The target was the thiamine-binding protein domain-containing protein from bacteria.

Target sequence: MLAEIQVSPRPSGTDDDRYAHVDAAIAVIESSGLVHEVGAMGTTVQGSPDEIWPLLRAVHEATLAAGADGVTSVIKVGQARGDAGPSILDLVGKFRRGSGECAPAAD

Starting minibinder sequence: GRLRSNGGYYTEEQALEMMLRFFRSKGLENASRERMVQTVRILLAALLGVDPNDEELIQEEADRVRRALQ

The predicted pose of the binder on its target:
């Protein structure tokens, strides 16, 4: 299963750390140990449905826990029957030949 | 345990493992106590729904994380 999540907390951070609330959401993703890719417009995560669905909620809510007054998130999910869908590497590999920058695969 | 997954989809054991993973991945094993407490505050709230103002619980869990990283 693949998911992409973009969090837009209001505000995005504090006076001392402009993106503190966004960084809290990224910290939750990094704590998951799932294969992921942080992009300019959001973060893509790969895992089982039982790993992805609770992670999406935790990522969204982390911004509020960090101190945001509200959050809007855009979530895109892709899932194939029997877990036969493409990996992050399958989708981006031709544009990143020789770099190998995907996070470790979930097994 | 003293922690429960109230308001979150993770067990207490899963959340501890996730916090330890984050600390190790960011090289925070020797971070200041203040840095560790603030990090644990955010992660406990996000993963388990713990009140981020429950200072006693957060301090206890930060100490637990610190000991587990040794």
């Amino acid at each position: 299963m693949l998911a992409e999540i973009q969090v837009s907390p209001r505000p995005s951070g504090t006076d001392d750390d402009r993106y503190a609330h966004v960084d809290a959401a990224i910290a939750v993703i990094e704590s998951s140990g799932l294969v992921h890719e942080v992009g300019a417009m959001g973060t893509t995560v790969q895992g089982s449905p039982d790993e992805i669905w609770p992670l999406l909620r935790a990522v969204h809510e982390a911004t509020l826990a960090a101190g945001a007054d509200g959050v809007t998130s855009v979530i895109k999910v892709g899932q194939a029957r029997g877990d036969a869908g493409p990996s992050i590497l399958d989708l981006v590999g031709k544009f990143r030949r020789g770099s190998g920058e995907c996070a470790p695969a979930a097994d | 345990g003293r922690l429960r997954s109230n308001g979150g989809y993770y067990t207490e054991e899963q959340a501890l493992e996730m916090m330890l993973r984050f600390f190790r991945s960011k090289g925070l094993e020797n971070a200041s106590r203040e840095r560790m407490v603030q990090t644990v505050r955010i992660l406990l709230a996000a993963l388990l729904g713990v009140d981020p103002n429950d200072e006693e619980l957060i301090q206890e869990e930060a100490d637990r994380v610190r000991r587990a990283l040794q």

All structures and effects on binding described here came from computational prediction, and none was measured in the laboratory.

## Trial 1: A46->M

For the binder carrying A46->M, the predicted association with the target was strongly disfavored relative to the starting design. A46, in the binder's second helix, had rested against target A62, whereas the methionine variant could not be placed reliably. Two facing alanines let helices approach closely, so the longer side chain probably lacked room.

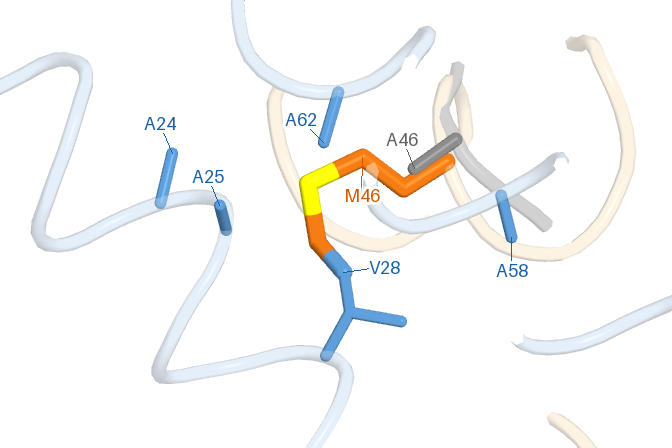
A46->M near target A24, V28, A58 and A62, with the old side chain in gray, the new one in orange and target residues in blue. These views use one predicted model apiece and draw its polar contacts as dashes; a bond that most other predictions lack is treated as absent in the text.

## Trial 2: F22->I

Applied to the starting design, F22->I disfavored predicted binding. F22, in the binder's first helix, had lain across target A27, E30 and S31, and with isoleucine no dependable binding arrangement emerged. Both residues are hydrophobic, which suggested that a broad, flat ring covered this stretch of target helix better than a short, branched chain.

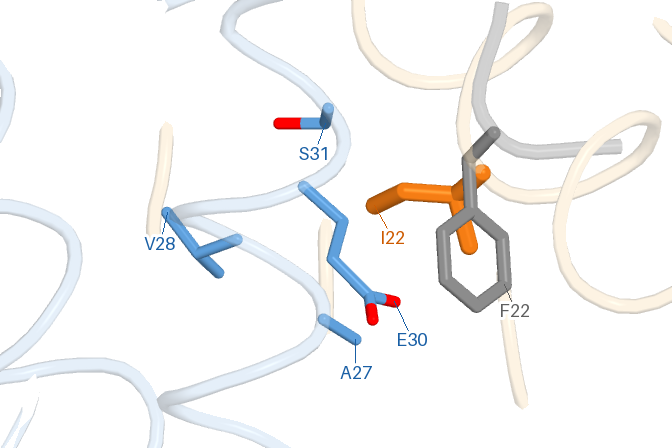
F22->I beside target A27, V28, E30 and S31.

## Trial 3: Y10->I + M18->S

With Y10->I + M18->S installed, the binder was predicted to be inferior to the starting design. Binder loop residue Y10 had packed against target P54 and hydrogen-bonded to the backbone of L55, while M18, in the binder's first helix, had touched target S31 and S32. The variant's placement was uncertain. Isoleucine lacks tyrosine's hydroxyl and serine offers little packing surface, so either substitution could have contributed.

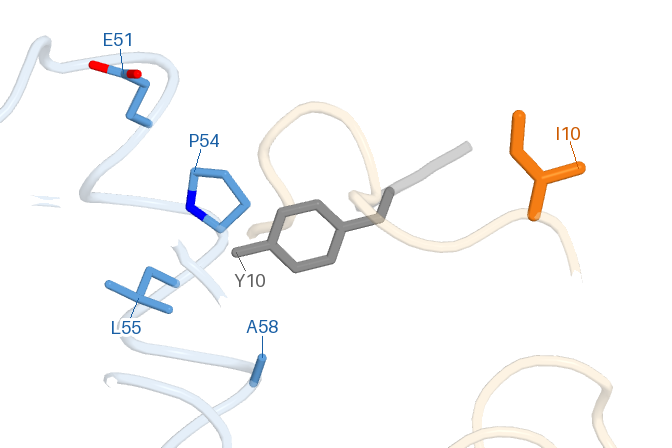
Y10->I laid onto the earlier design's pose, with target E51, P54, L55 and A58.

## Trial 4: F22->Y

The predicted affinity with F22->Y was an improvement over the starting design, and this variant became the best design so far. Like phenylalanine, the tyrosine covered target A27, E30 and S31, while elsewhere binder Y9 lost its hydrogen bond to target R57. These contacts did not explain the gain, although a ring bearing a hydroxyl may have suited the partly polar surface.

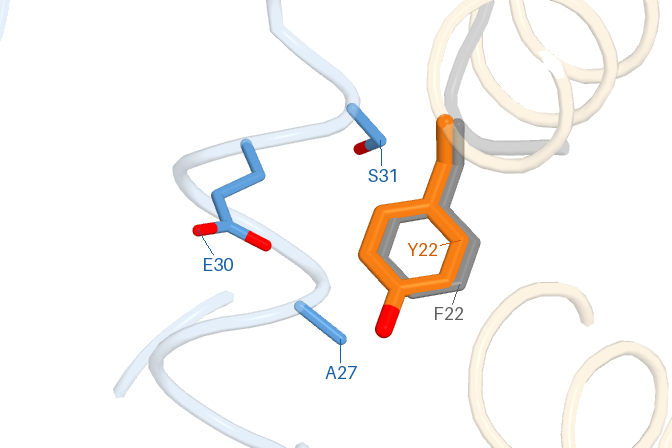
F22->Y alongside target A27, E30 and S31.

## Trial 5: R21->Q + L43->E

The R21->Q + L43->E variant was predicted to bind far worse than the best design so far. R21, in the binder's first helix, had hydrogen-bonded to the backbone of target S31 and S32 and leaned on S32 and G33. L43, in its second helix, had met target A27 and V28. No reliable complex was obtained for the variant. A carboxylate against nonpolar side chains was a likely cost, but its effect could not be separated from the loss of arginine.

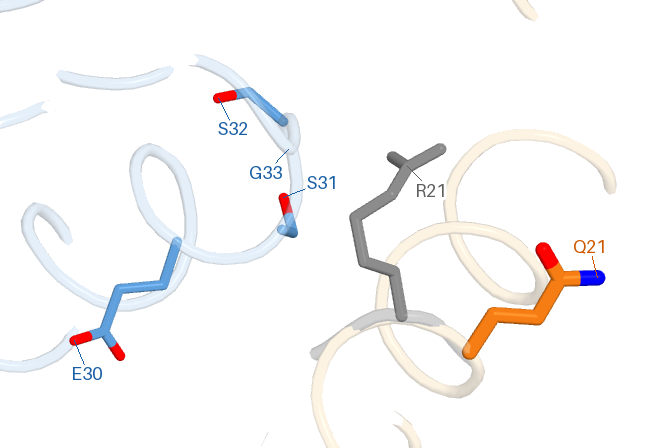
R21->Q superimposed on the earlier design's pose, near target E30, S31, S32 and G33.

## Trial 6: L43->Y + L47->N

For the binder carrying L43->Y + L47->N, the modelled association was heavily disfavored relative to the best design so far. Binder L43 had packed against target A27 and V28, while L47, a turn further along the same helix, had only grazed target V28 and S31. The variant's position on the target was unresolved. Both substitutions brought polar groups toward a largely nonpolar patch, where they may have lacked hydrogen-bonding partners.

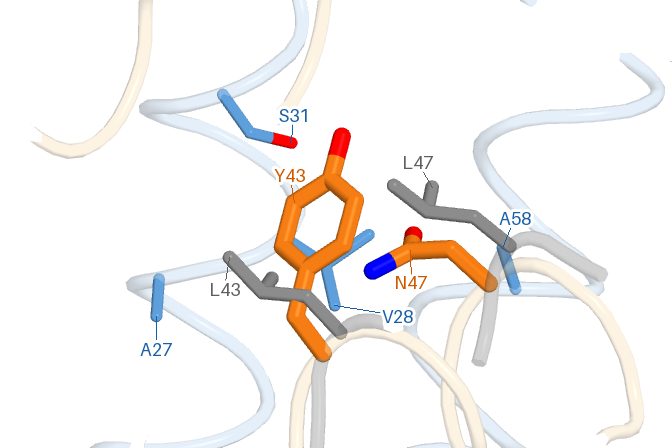
L43->Y + L47->N laid onto the earlier design's pose, with target A27, V28, S31 and A58.

## Trial 7: L43->F

Applied to the best design so far, L43->F strongly disfavored predicted binding. Where leucine had contacted target A27 and V28, phenylalanine contacted V28 and S31, and the binder shifted. Binder A46 gained packing against target A58, but binder R21 lost its hydrogen bond to the backbone of target S31 and its packing against S32 and G33. In this sequence, accommodating the larger ring appeared to come at the expense of the arginine's hold.

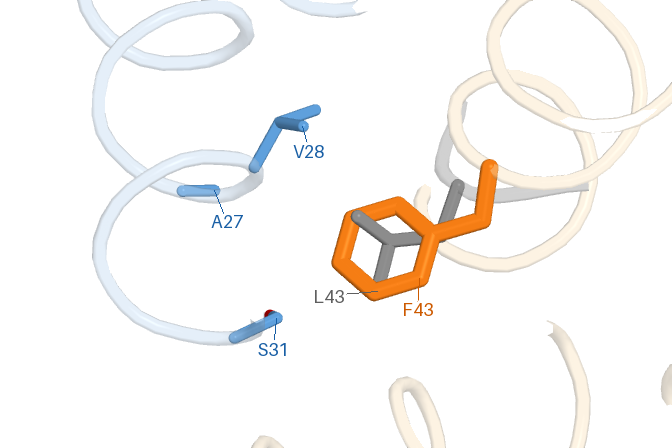
L43->F beside target A27, V28 and S31.

## Trial 8: R21->K

With R21->K installed, the binder was expected to be inferior to the best design so far. The arginine's hydrogen bonds to the backbone of target S31 and S32 disappeared, and lysine merely brushed target G33. Positive charge alone therefore seemed insufficient. Backbone carbonyls are often exposed where a helix ends, as the target's does here, and arginine's longer reach and multiple donors probably served them better.

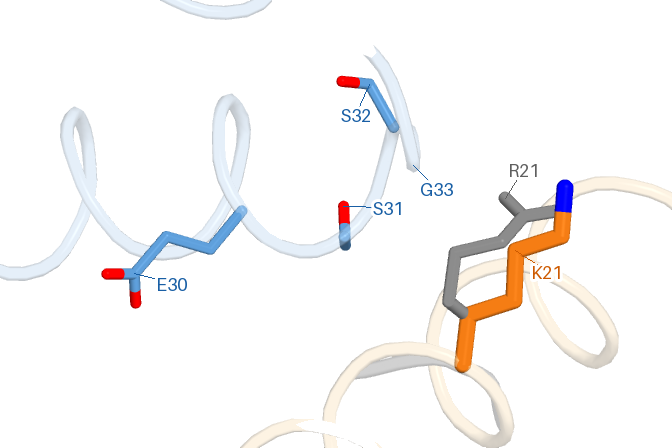
R21->K near target E30, S31, S32 and G33.

## Trial 9: M18->H

The computed affinity with M18->H showed a steep decline from the best design so far. The methionine had packed against target S31, whereas the histidine variant had no well-defined binding mode. A flexible, nonpolar chain can adapt to a helix surface in ways that a rigid, more polar ring perhaps could not.

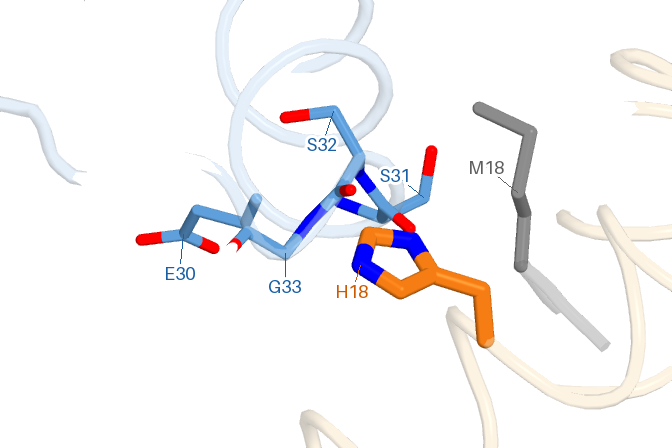
M18->H overlaid on the earlier design's pose, with target E30, S31, S32 and G33.

## Trial 10: M18->F + L43->Y

The M18->F + L43->Y variant was modelled as binding much worse than the best design so far. Binder M18 had touched target S31, and binder L43 had touched target A27 and V28, but the contacts of their replacements could not be established. Enlarging side chains on both binder helices may have crowded the interface, though this trial could not apportion the loss.

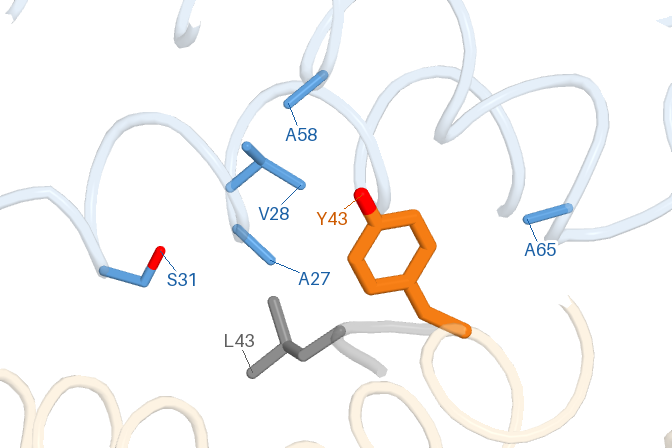
L43->Y laid onto the earlier design's pose, among target A27, V28, S31, A58 and A65.

## Trial 11: I42->R

For the binder carrying I42->R, the predicted association was sharply disfavored relative to the best design so far. I42, in the binder's second helix, had bridged target A24 and A66, and the arginine variant yielded no trustworthy placement. These alanines present methyl groups, which would plausibly reward a compact hydrophobic partner and offer little compensation for burying a charge.

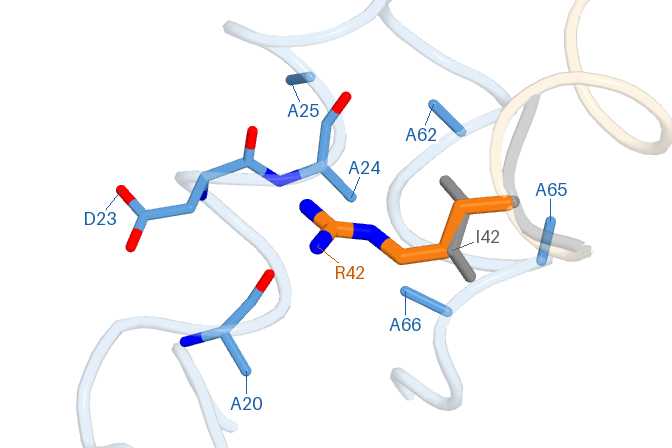
I42->R superimposed on the earlier design's pose, near target D23, A24, A62, A65 and A66.

## Trial 12: M18->F

Applied alone to the best design so far, M18->F greatly disfavored computed binding. Methionine's contact with target S31 gave way to an uncertain arrangement of the chains. Since nonpolar phenylalanine also fared poorly, the earlier loss with histidine was probably not due to polarity alone, and ring shape or rigidity offered a common explanation.

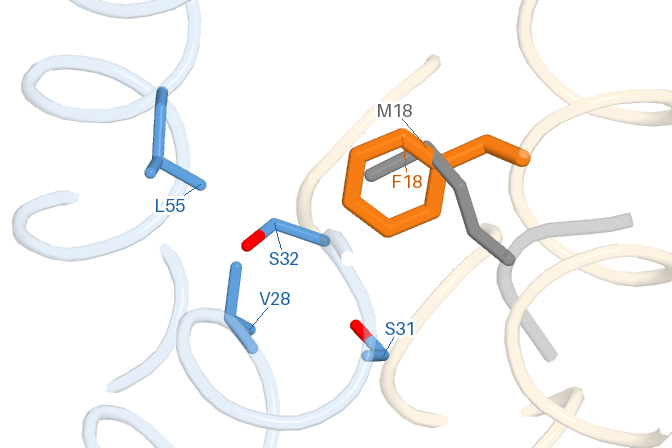
M18->F with target V28, S31, S32 and L55.

## Trial 13: N6->R

With N6->R installed, the binder was predicted to be superior to the best design so far, and the substitution was carried forward alongside F22->Y. Neither asparagine nor arginine at this binder loop position made a persistent contact with the target. Nearby, however, binder Y9 regained its hydrogen bond to target R57. An indirect effect on the loop's conformation was possible, but the contacts did not establish a cause.

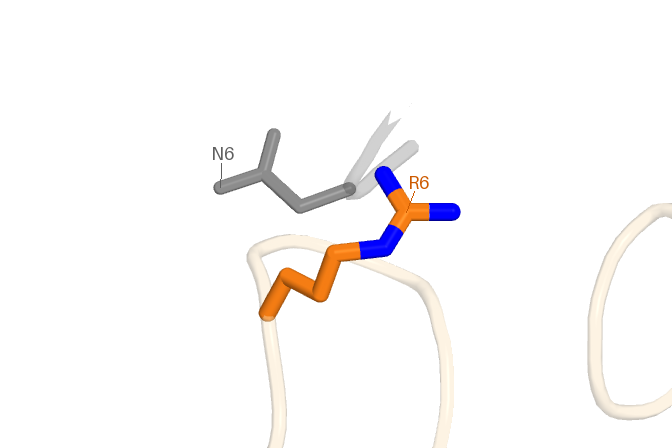
N6->R with the old binder laid onto the new pose and no target residue close enough to be drawn.

## Trial 14: Y10->H + Y22->Q

The expected affinity with Y10->H + Y22->Q fell far below that of the best design so far. Binder Y10 had engaged target P54 and the backbone of L55, and binder Y22 had covered target A27, E30 and S31. The variant could not be positioned with any certainty. Histidine may have been too short to keep the backbone hydrogen bond, and glutamine lacked an aromatic face, but neither was tested alone.

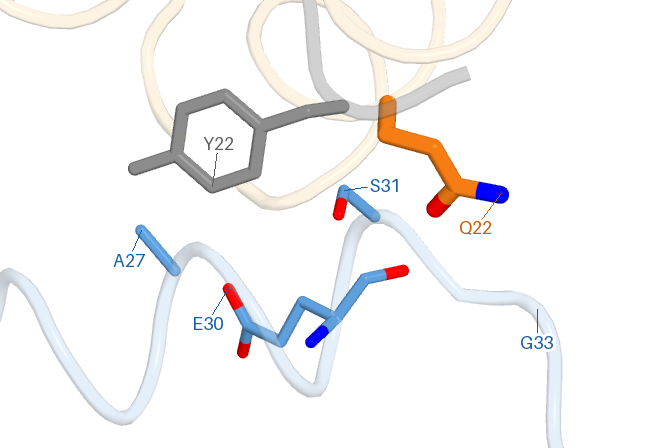
Y22->Q overlaid on the earlier design's pose, beside target A27, E30, S31 and G33.

## Trial 15: G27->N + L43->F

The G27->N + L43->F variant was predicted to bind better than the best design so far, and both substitutions were retained. Binder loop position 27 had no lasting target contact before or after. At binder position 43, leucine had touched only target V28 in the preceding design, whereas phenylalanine spanned A27, V28 and S31. Binder I42 also gained contact with target A62.

The broader packing plausibly helped, yet L43->F had been strongly unfavorable in trial 7, when the binder lacked R6 and N27. Either residue, or both, might have allowed the ring to settle differently, so the gain could not be assigned to phenylalanine alone.

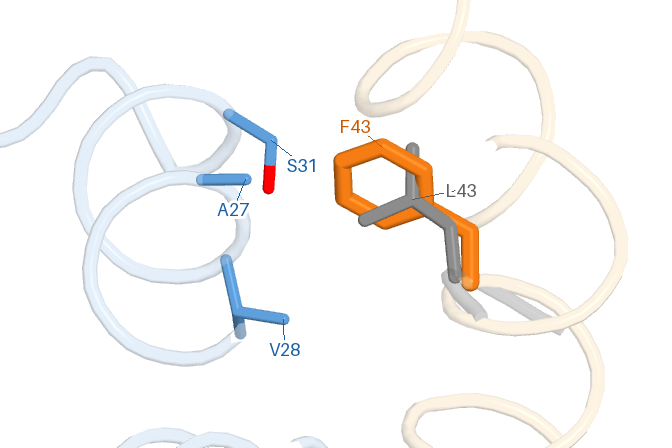
L43->F alongside target A27, V28 and S31.

## Trial 16: M18->F + L48->M

For the binder carrying M18->F + L48->M, the computed association was disfavored relative to the best design so far. Binder F18 kept methionine's contacts with target S31 and S32 and also reached L55, while position 48, in the binder's second helix, made no consistent target contact with either side chain. Binder R21 gained packing against target S31, and binder I42 exchanged target A62 for A65. Binder Y22, however, lost contact with target E30 and S31. The ring at position 18 may have displaced this neighbor, although a contribution from L48->M could not be excluded.

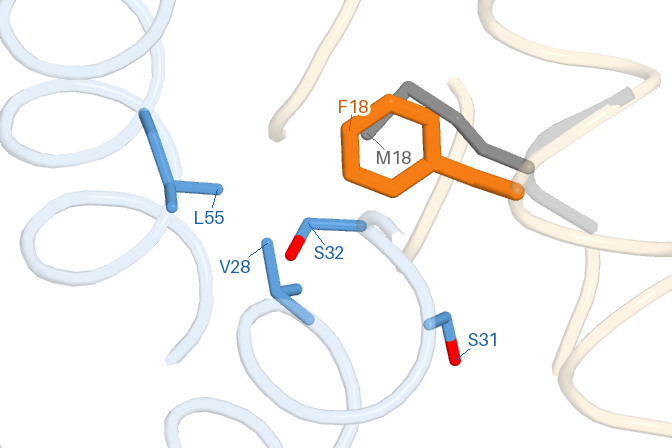
M18->F near target V28, S31, S32 and L55.

## Trial 17: A46->L

Applied to the best design so far, A46->L severely disfavored predicted binding. The alanine had nestled against target A58 and A62, and the leucine variant gave no convincing complex. Together with the methionine result in trial 1, this suggested that space at this position was too limited for a large side chain, even a hydrophobic one.

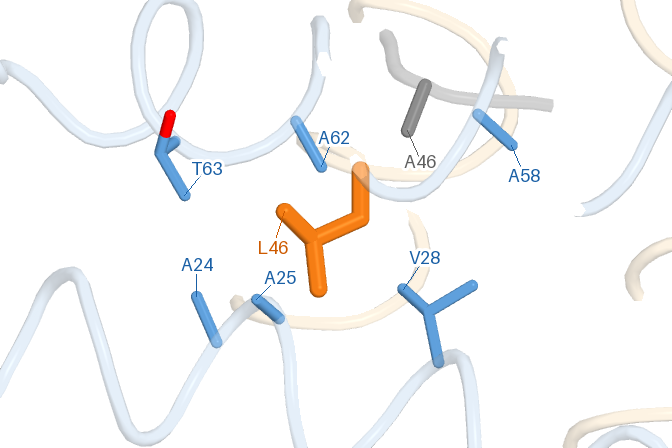
A46->L among target A24, A25, V28, A58, A62 and T63.

## Trial 18: Y9->N + I42->V

With Y9->N + I42->V installed, the binder was predicted to be roughly equivalent to the best design so far, and the pair was not adopted. In the binder's loop, Y9 had packed against target R57, whereas asparagine touched target P54. Binder V42 preserved isoleucine's contacts with target A24, A62 and A66. Both positions appeared to allow some variation, although opposing effects could have cancelled.

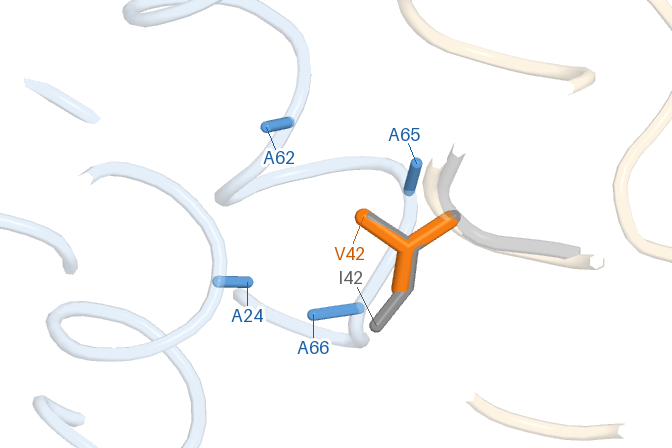
I42->V with target A24, A62, A65 and A66.

## The resulting design and the target's preferences

The best design overall arose in trial 15. It carried N6->R + F22->Y + G27->N + L43->F and was predicted to bind far better than the starting design, through a well-defined interface.

Final sequence: GRLRSRGGYYTEEQALEMMLRYFRSKNLENASRERMVQTVRIFLAALLGVDPNDEELIQEEADRVRRALQ

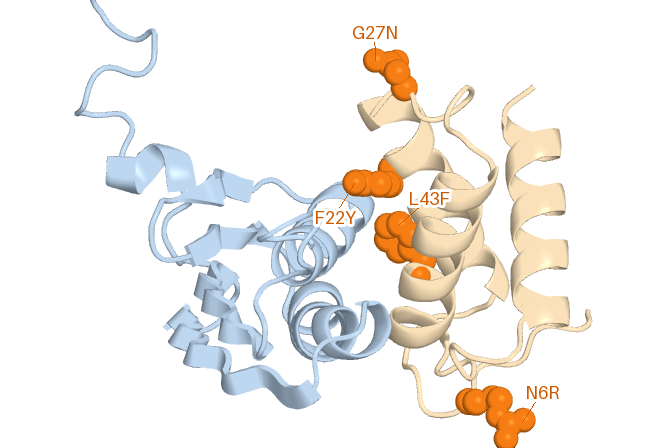
The whole final complex, with the target in pale blue, the binder in pale orange and the side chains that differ from the start as orange spheres.

On the binder's second helix, the predictions favored nonpolar side chains closely matched in size to the target's alanine-rich surface. Position 42 suited a branched aliphatic residue against target A24, A62 and A66: isoleucine, or valine in the one pairing tested. Position 46 favored alanine against target A58 and A62. Position 43 accepted leucine against target V28, while phenylalanine was favored only in a binder that also carried R6 and N27, loop residues with no persistent target contact of their own.

On the first helix, the predictions favored a flexible methionine at position 18 against target S31 and S32, arginine at 21 to hydrogen-bond to the backbone at the end of that target helix, and an aromatic ring at 22, preferably tyrosine, across target A27, E30 and S31. Binder K26 formed a salt bridge with target E30 but was never varied. In the binder's loop, Y10 packed against target P54 and hydrogen-bonded to the backbone of L55, and it seemed less replaceable than Y9, although both were changed only alongside other substitutions.

The changes to avoid, according to the predictions, were bulk at binder position 46, rings at 18, shorter replacements for arginine at 21, loss of the ring at 22 and arginine at 42, together with, on the weaker evidence of paired substitutions, charged or polar groups at 43.